Engineer: How does a small protein hold on to a surface where exposed aromatic and aliphatic side chains lie among polar and acidic ones? Burying the first kind is favorable, while burying the second without a partner is costly. The target is a DUF6876 domain-containing protein from Chryseobacterium sp., and the binder is a 69-residue minibinder.

Target sequence: MKNPGISANEFYNHLSGTEQYYTYFFGFVFTDGVKIIAEEEQCFWLIDCIVSYQLSEKFRQEEFQVWKLERVKETQFRLTATDGNNKVLATQDIPFSDFFFNEFTIWKEGNVLLLPIEH

Starting binder: QPIRFEPSLDGISEEDQEEIRRLLAEARELLKENPGSEEMIAALNKLIQTYYYLLRKNGVEKPDFRFLQ

This is the structural model for those sequences.
Amino acid sequence: MKNPGISANEFYNHLSGTEQYYTYFFGFVFTDGVKIIAEEEQCFWLIDCIVSYQLSEKFRQEEFQVWKLERVKETQFRLTATDGNNKVLATQDIPFSDFFFNEFTIWKEGNVLLLPIEH
Amino acid sequence: QPIRFEPSLDGISEEDQEEIRRLLAEARELLKENPGSEEMIAALNKLIQTYYYLLRKNGVEKPDFRFLQ
């Protein structure tokens, strides 16, 4: 049952592998799982935000990044990037989104955007 | 190749298009003058978030997301 109380990752836990990669902005590619969730949940804006940070050398230098979108309250969210070792790379307040779930995690590994379960 | 943002404005009200154009101009100027700066990334993310919000506000179901060339 679709329920905001679980993460998008948990709801889409059947998207555990990819058959192809899709070309995106700034030389990035994303997996089947990322594509499906971005389409179903109308959240390509999140993908765009993640790749926009990669215009900075600070982020380009980090081979592995964990991007987590979290609902703070009602329609207010916070987007946080870490290096996977508790080093916070960015925190961004998102004053309004109609994203359905309370949480969604995307990994960046090299030039690939993928779900943790697709690793 | 230079990074360009040319989002489709089809289906968006004139008032909302004006806001998108303002943010787009700001982001493009910063991308040219201060690429990779925190100010540029903040402007770009504000543009992205506002564009998608206004698309949904205007009932655009299948937007054209050609932000890059």

Analyst: Every structure and outcome here is a computed prediction, with no laboratory measurement behind it. The binder approaches mainly through its second helix. Each mutant is compared with the reference, the best design so far.

Engineer: Binder Asn45, in that helix, hydrogen-bonds to target Ser52 and touches Cys49 and Gln92. Phe67, in the binder's second strand, grazes target Asp48. Do p.Asn45Ser and p.Phe67Leu together leave binding intact?

Analyst: No, they are predicted to impair it. Ser45 trades the asparagine's contacts for a hydrogen bond to target Gln92, and Leu67 finds no lasting partner. Serine may be too short, but either mutation could be responsible.

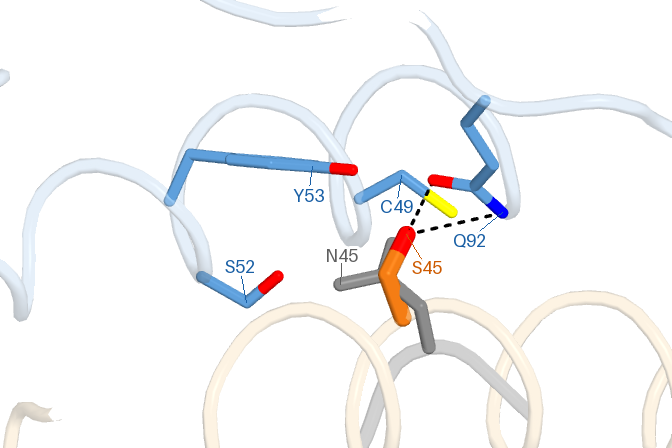
The p.Asn45Ser site with target Cys49, Ser52, Tyr53 and Gln92, showing the old side chain in gray, the new in orange and target residues in blue. Only one of the repeated predictions is pictured each time, with dashes for its possible hydrogen bonds; a bond that most other predictions lack is treated as absent in the text.

Engineer: Pro7, in the binder's first strand, has no regular target contact. Can p.Pro7Val be regarded as beneficial?

Analyst: Yes, it is beneficial in the model and becomes the reference. Val7 also stays off the target, but binder Phe67 gains target Phe26 while binder Leu68 leaves target Phe25. Valine suits strands better than proline, so it may help position the neighboring strand.

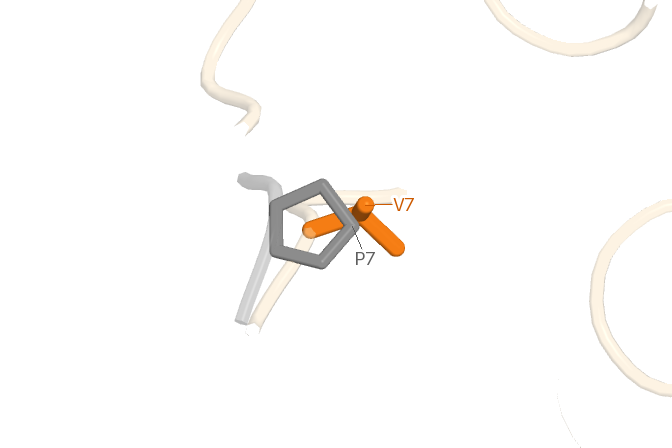
The p.Pro7Val site, with no target residue near enough to draw.

Engineer: Binder Arg56, in the second helix, hydrogen-bonds to target Gln42 and forms a salt bridge with Asp98. Binder Phe67 now rests on target Phe25 and Phe26. Does p.Arg56Leu with p.Phe67Gln tend to improve or spoil binding?

Analyst: It tends to spoil predicted binding. Leu56 lies against target Phe96 and Asp98, whose charge pairs with binder Lys62 instead. Gln67 keeps only target Phe25. Losing aromatic packing could explain this, though the mutations aren't separated.

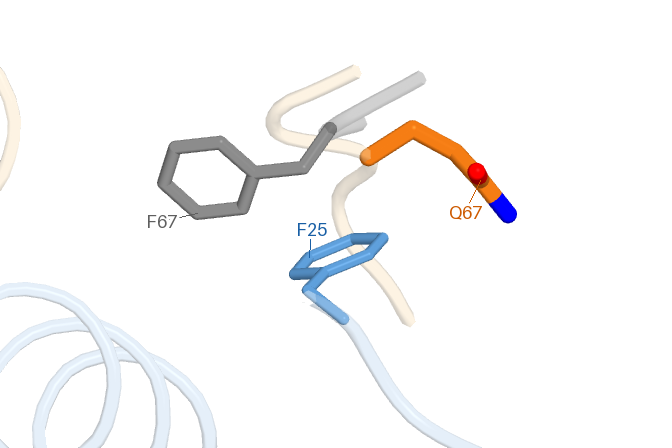
The p.Phe67Gln site with target Phe25, the old binder overlaid on the new pose.

Engineer: Binder Ile3, in a loop, touches target Phe26, and Ile41, in the second helix, touches target Tyr53 and Ser56. True or false: p.Ile3Phe with p.Ile41Met changes binding very little.

Analyst: False; computed binding deteriorates sharply. Phe3 reaches target Phe26 and Leu55, Met41 meets target Ser52 and Tyr53, and binder Met40 loses target Leu55. One or both replacements may crowd this end of the site.

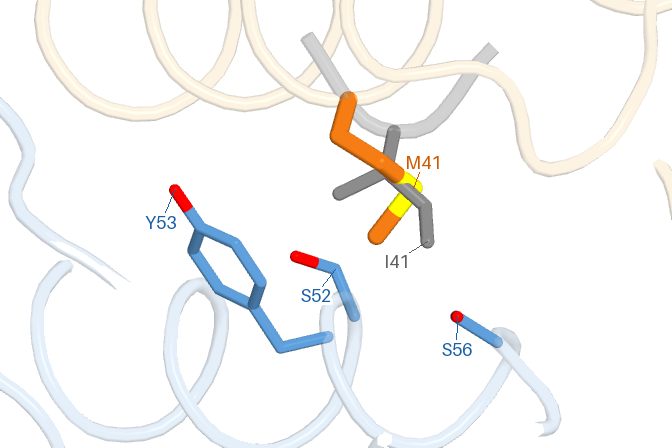
The p.Ile41Met site with target Ser52, Tyr53 and Ser56.

Engineer: Binder Phe67 still lies on target Phe25 and Phe26. Does p.Phe67Tyr make the association less stable?

Analyst: Yes, it is predicted to be less stable. Tyr67 keeps the same partners, so the contacts don't explain it. Perhaps the hydroxyl loses water without gaining a hydrogen bond.

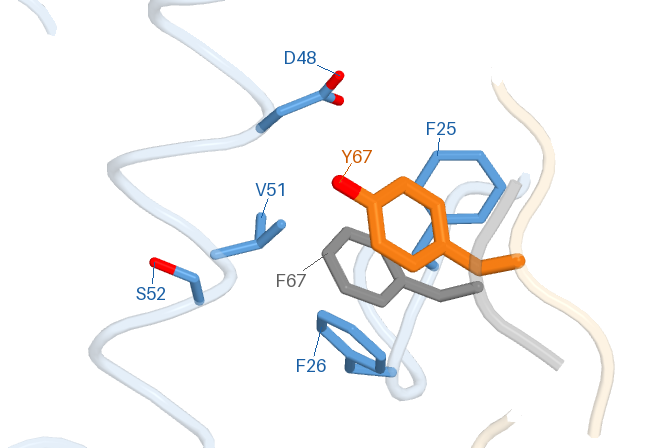
The p.Phe67Tyr site with target Phe25, Phe26, Asp48, Val51 and Ser52.

Engineer: Does p.Phe67His, beside those same target rings, leave binding intact?

Analyst: No, it severely impairs modelled binding. His67 holds no consistent contact, and binder Asn45 loses touch with target Tyr53. As with tyrosine, a more polar ring seems poorly suited to this greasy patch.

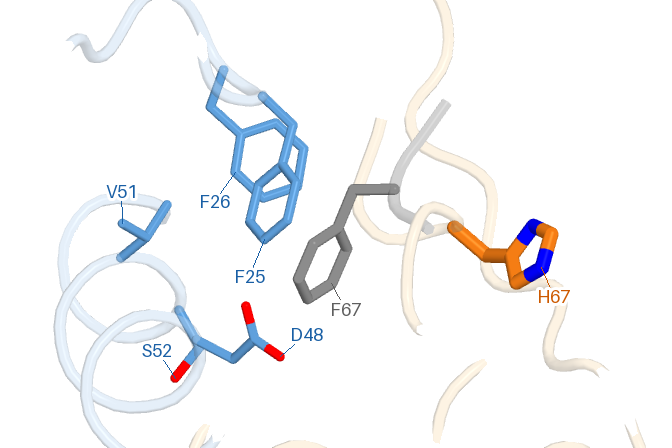
The p.Phe67His site with target Phe25, Phe26, Asp48, Val51 and Ser52.

Engineer: Phe5, in the binder's first strand, stays off the target, while Leu44, in its second helix, leans on target Ser52. Can p.Phe5Ile with p.Leu44Thr be regarded as beneficial?

Analyst: Yes, the predicted benefit is large, and both enter the reference. Ile5 makes no steady contact, Thr44 only skims target Ser52, and binder Ile41 loses target Ser56. Contacts don't account for the gain. Smaller side chains might let the binder settle better, but neither mutation can be credited alone.

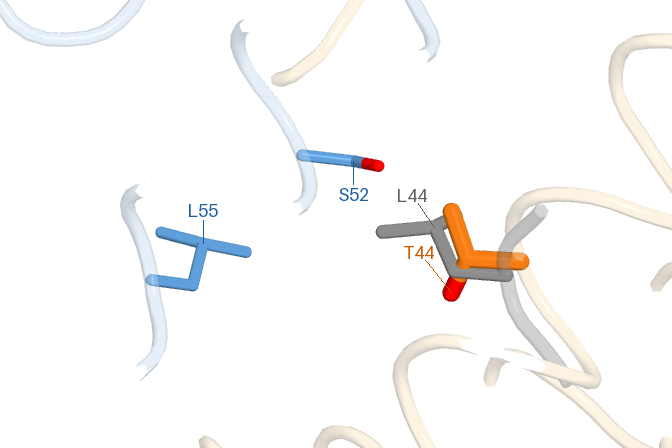
The p.Leu44Thr site with target Ser52 and Leu55.

Engineer: Binder Arg56 touches target Gln42 and pairs with Asp98. Does p.Arg56Phe tend to improve or spoil binding?

Analyst: It seems to do neither in the prediction, so arginine stays. Phe56 lies against target Phe96 and Asp98, while binder Tyr52 loses target Phe44 and its hydrogen bond to Asp48. New aromatic packing may offset the lost polar interactions.

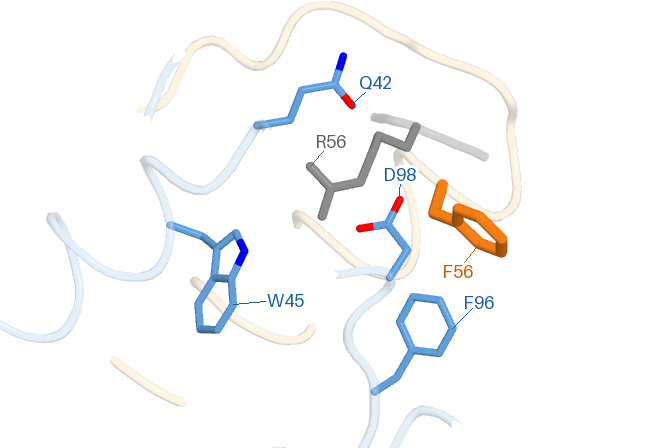
The p.Arg56Phe site with target Gln42, Trp45, Phe96 and Asp98.

Engineer: Binder Tyr52, in the second helix, sits against target Phe44 and Trp45 and hydrogen-bonds to Asp48. The binder's terminal Gln69 brushes target Phe26. True or false: p.Tyr52Ile with p.Gln69Lys changes binding very little.

Analyst: False; predicted binding deteriorates greatly and the binder shifts position. Ile52 meets target Phe25 instead, and Lys69 has no stable contact. Losing both the tyrosine's ring and its hydroxyl is the likelier cause, though that isn't isolated.

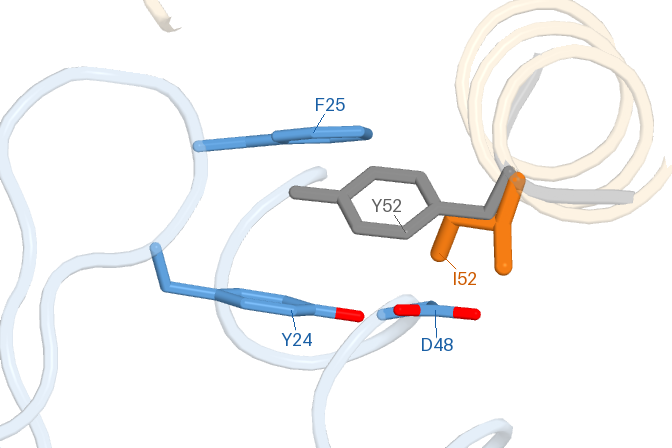
The p.Tyr52Ile site with target Tyr24, Phe25 and Asp48, the old binder overlaid on the new pose.

Engineer: Binder Ile41 rests on target Tyr53. Does p.Ile41His make the association less stable?

Analyst: Yes, computed stability falls. His41 keeps that partner and binder Asn45 gains a hydrogen bond to it, but binder Met40 loses target Leu55. A different shape here may disturb the adjacent packing.

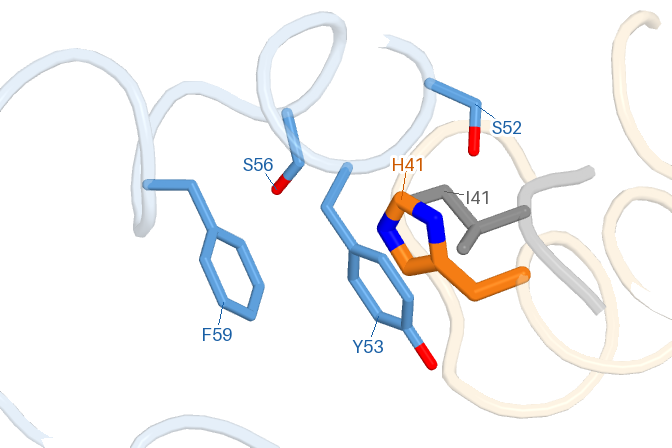
The p.Ile41His site with target Ser52, Tyr53, Ser56 and Phe59.

Engineer: Binder Met40 touches target Leu55, and its neighbor Ile41 touches target Tyr53. Do p.Met40Leu and p.Ile41Leu leave binding intact?

Analyst: No, they are expected to impair it. Leu41 touches target Tyr53 and Ser56, but binder Leu40 and Ile3 both fail to hold target Leu55. Uncovering that leucine may be the cost, whichever mutation causes it.

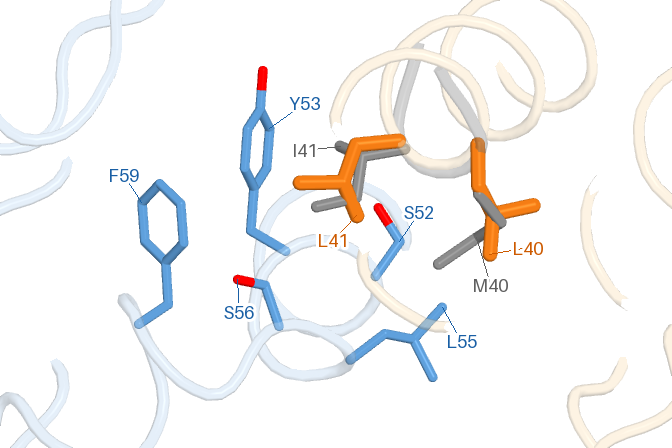
The p.Met40Leu and p.Ile41Leu sites with target Ser52, Tyr53, Leu55, Ser56 and Phe59.

Engineer: Leu31, in the binder's first helix, only just reaches target Leu55. Can p.Leu31Val be regarded as beneficial?

Analyst: No, it is predicted to be inconsequential and isn't kept. Val31 loses the contact, which was probably too marginal to matter.

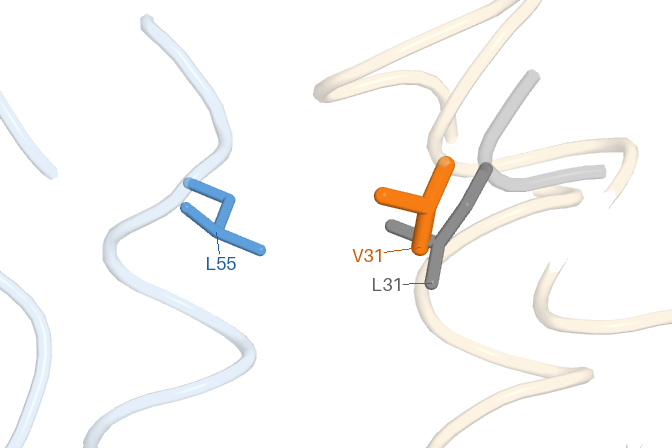
The p.Leu31Val site with target Leu55.

Engineer: Binder Ile3 lies against target Phe26 and Leu55, and Gly36, in a binder loop, grazes target Leu55 and Ser56. Does p.Ile3Trp with p.Gly36Leu tend to improve or spoil binding?

Analyst: It spoils modelled binding badly. Trp3 keeps both partners and Leu36 meets target Leu55, which binder Met40 loses. The added bulk may displace the methionine, or the loop may need glycine's flexibility.

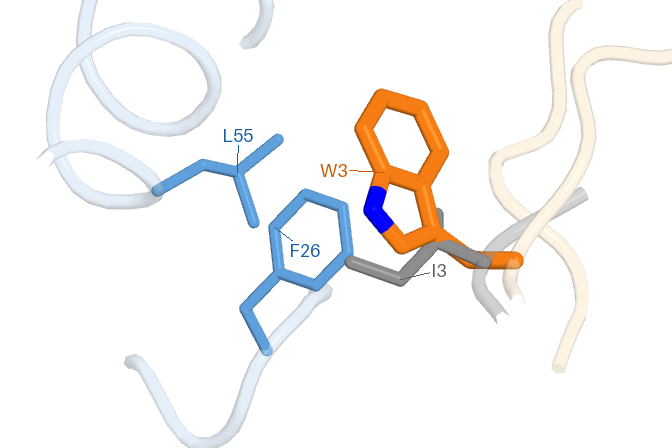
The p.Ile3Trp site with target Phe26 and Leu55.

Engineer: True or false: p.Ile3Leu, against that same Phe26 and Leu55 of the target, changes binding very little.

Analyst: True, as predicted, and the reference stands. Leu3 retains both contacts, suggesting that a similarly sized aliphatic side chain serves equally well.

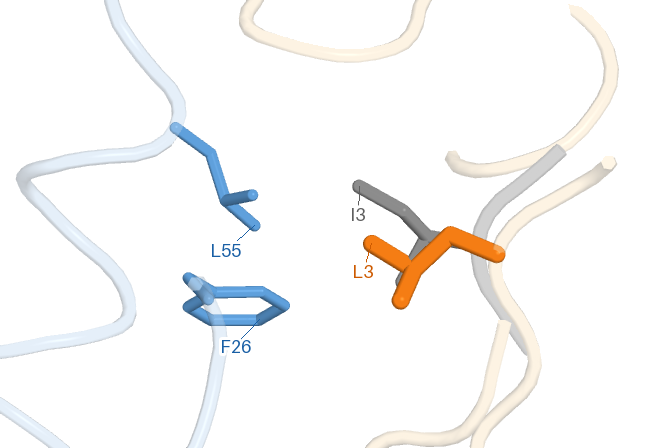
The p.Ile3Leu site with target Phe26 and Leu55.

Engineer: Ser8, in a binder loop, is clear of the target, while Gln49, in the second helix, touches target Ile94. Does p.Ser8Asp with p.Gln49Val make the association less stable?

Analyst: No, it is predicted to be more stable, and both join the reference. Asp8 stays clear, while Val49 touches target Trp45 as well as Ile94. A nonpolar side chain plausibly suits those neighbors better, although Asp8 may contribute.

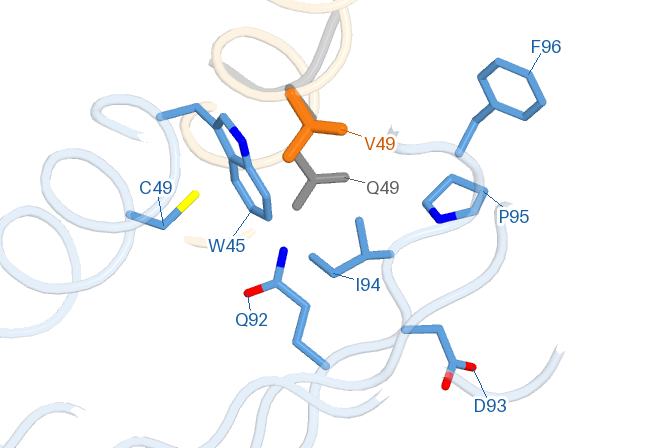
The p.Gln49Val site with target Trp45, Cys49, Gln92, Asp93, Ile94, Pro95 and Phe96.

Engineer: Arg66, in the binder's second strand, makes glancing contact with target Phe25. Does p.Arg66Val leave binding intact?

Analyst: No, predicted binding is greatly impaired. Val66 makes the same faint contact, so the interface offers no explanation. Arginine might support the binder's own structure or complement the acidic target at a distance.

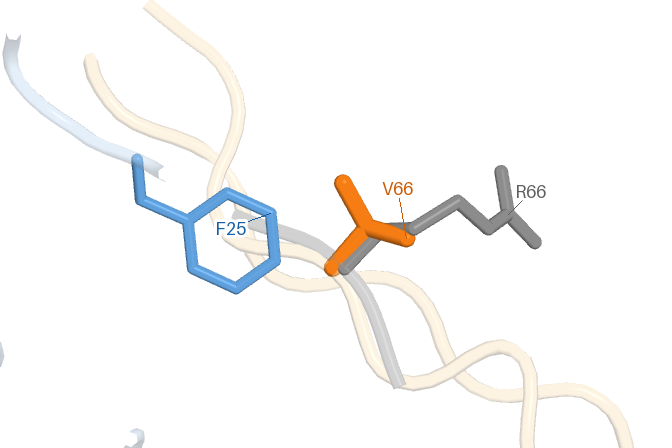
The p.Arg66Val site with target Phe25.

Engineer: Binder Ile48, in the second helix, nestles against target Trp45, Asp48 and Cys49. Can p.Ile48Trp be regarded as beneficial?

Analyst: No, it is strongly detrimental in the model. Trp48 loses target Cys49 and hydrogen-bonds to target Ser52, while binder Asn45 gives up that serine for target Gln92. The indole is probably too large for this central position.

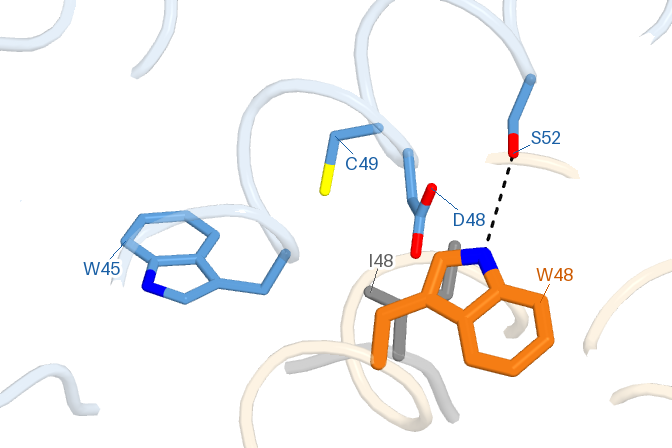
The p.Ile48Trp site with target Trp45, Asp48, Cys49 and Ser52.

Engineer: Arg28, in the binder's first helix, has no lasting target contact, and binder Phe67 covers target Phe25 and Phe26. Does p.Arg28Lys with p.Phe67Met tend to improve or spoil binding?

Analyst: It tends to spoil computed binding. Lys28 stays off the target, while Met67 keeps both rings and adds target Asp48 and Ser52. A flexible chain may fit less well than a flat ring despite its wider reach, but Lys28 could share the blame.

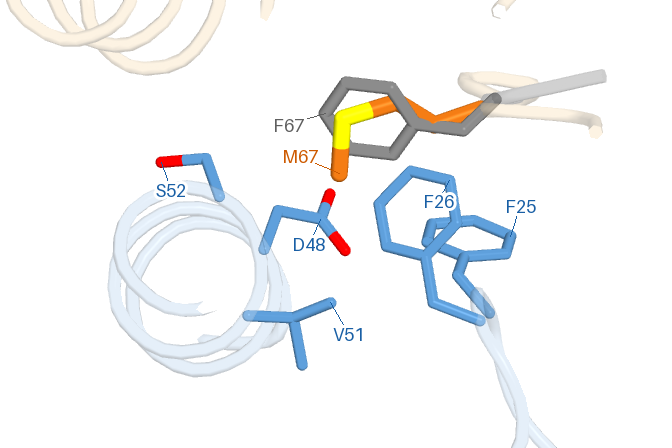
The p.Phe67Met site with target Phe25, Phe26, Asp48, Val51 and Ser52.

Engineer: Binder Val49 touches target Trp45 and Ile94. True or false: p.Val49Ala changes binding very little.

Analyst: False; predicted binding deteriorates sharply. Ala49 keeps both neighbors, but binder Ile3, Met40 and Tyr52 lose target Phe26, Leu55 and Phe44 respectively. A new salt bridge from binder Glu38 to target Lys58 doesn't compensate. Alanine likely underfills the space, letting the helix sit differently.

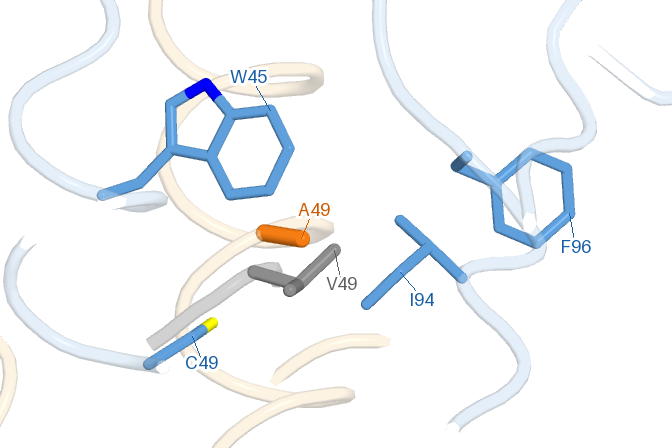
The p.Val49Ala site with target Trp45, Cys49, Ile94 and Phe96.

Engineer: Which design comes out best overall?

Analyst: The one carrying p.Phe5Ile, p.Pro7Val, p.Ser8Asp, p.Leu44Thr and p.Gln49Val. It is predicted to bind far better than the start, with a confidently modelled interface.

Final binder: QPIRIEVDLDGISEEDQEEIRRLLAEARELLKENPGSEEMIAATNKLIVTYYYLLRKNGVEKPDFRFLQ

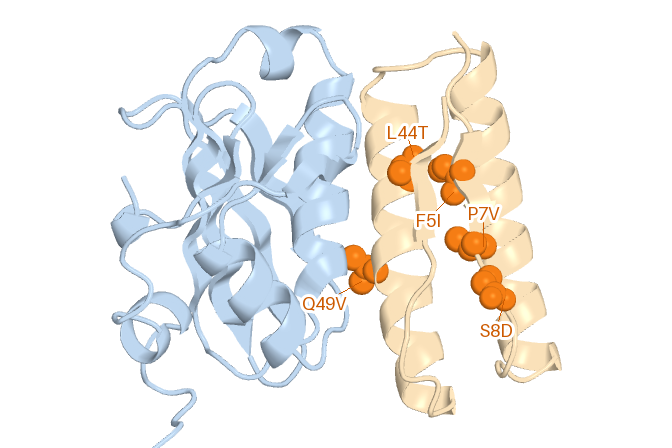
The final complex, with the target in pale blue, the binder in pale orange and side chains that differ from the start as orange spheres.

Engineer: What does this target want from a binder?

Analyst: The predictions favor a helix of well-fitted nonpolar side chains with a few polar anchors. At the center, binder Ile48 and Val49 cover target Trp45, with Val49 also reaching Ile94. Binder Tyr52 combines aromatic packing with a hydrogen bond to target Asp48, binder Asn45 bonds to target Ser52, and binder Tyr53 meets target Phe96. Binder Arg56 pairs with target Asp98, though phenylalanine does about as well there.

Around that center, the models favor Met40 and an isoleucine or leucine at binder position 3 against target Leu55, binder Ile41 against target Tyr53, and binder Phe67 against target Phe25 and Phe26. They also favor keeping Arg66 and giving attention to the binder's first strand, although neither makes much direct contact. They disfavor tryptophan at binder position 48, alanine at 49, polar rings at 41 or 67 and, less certainly, bulky aromatics at 3. Fit appears to matter more than simply touching more of the target.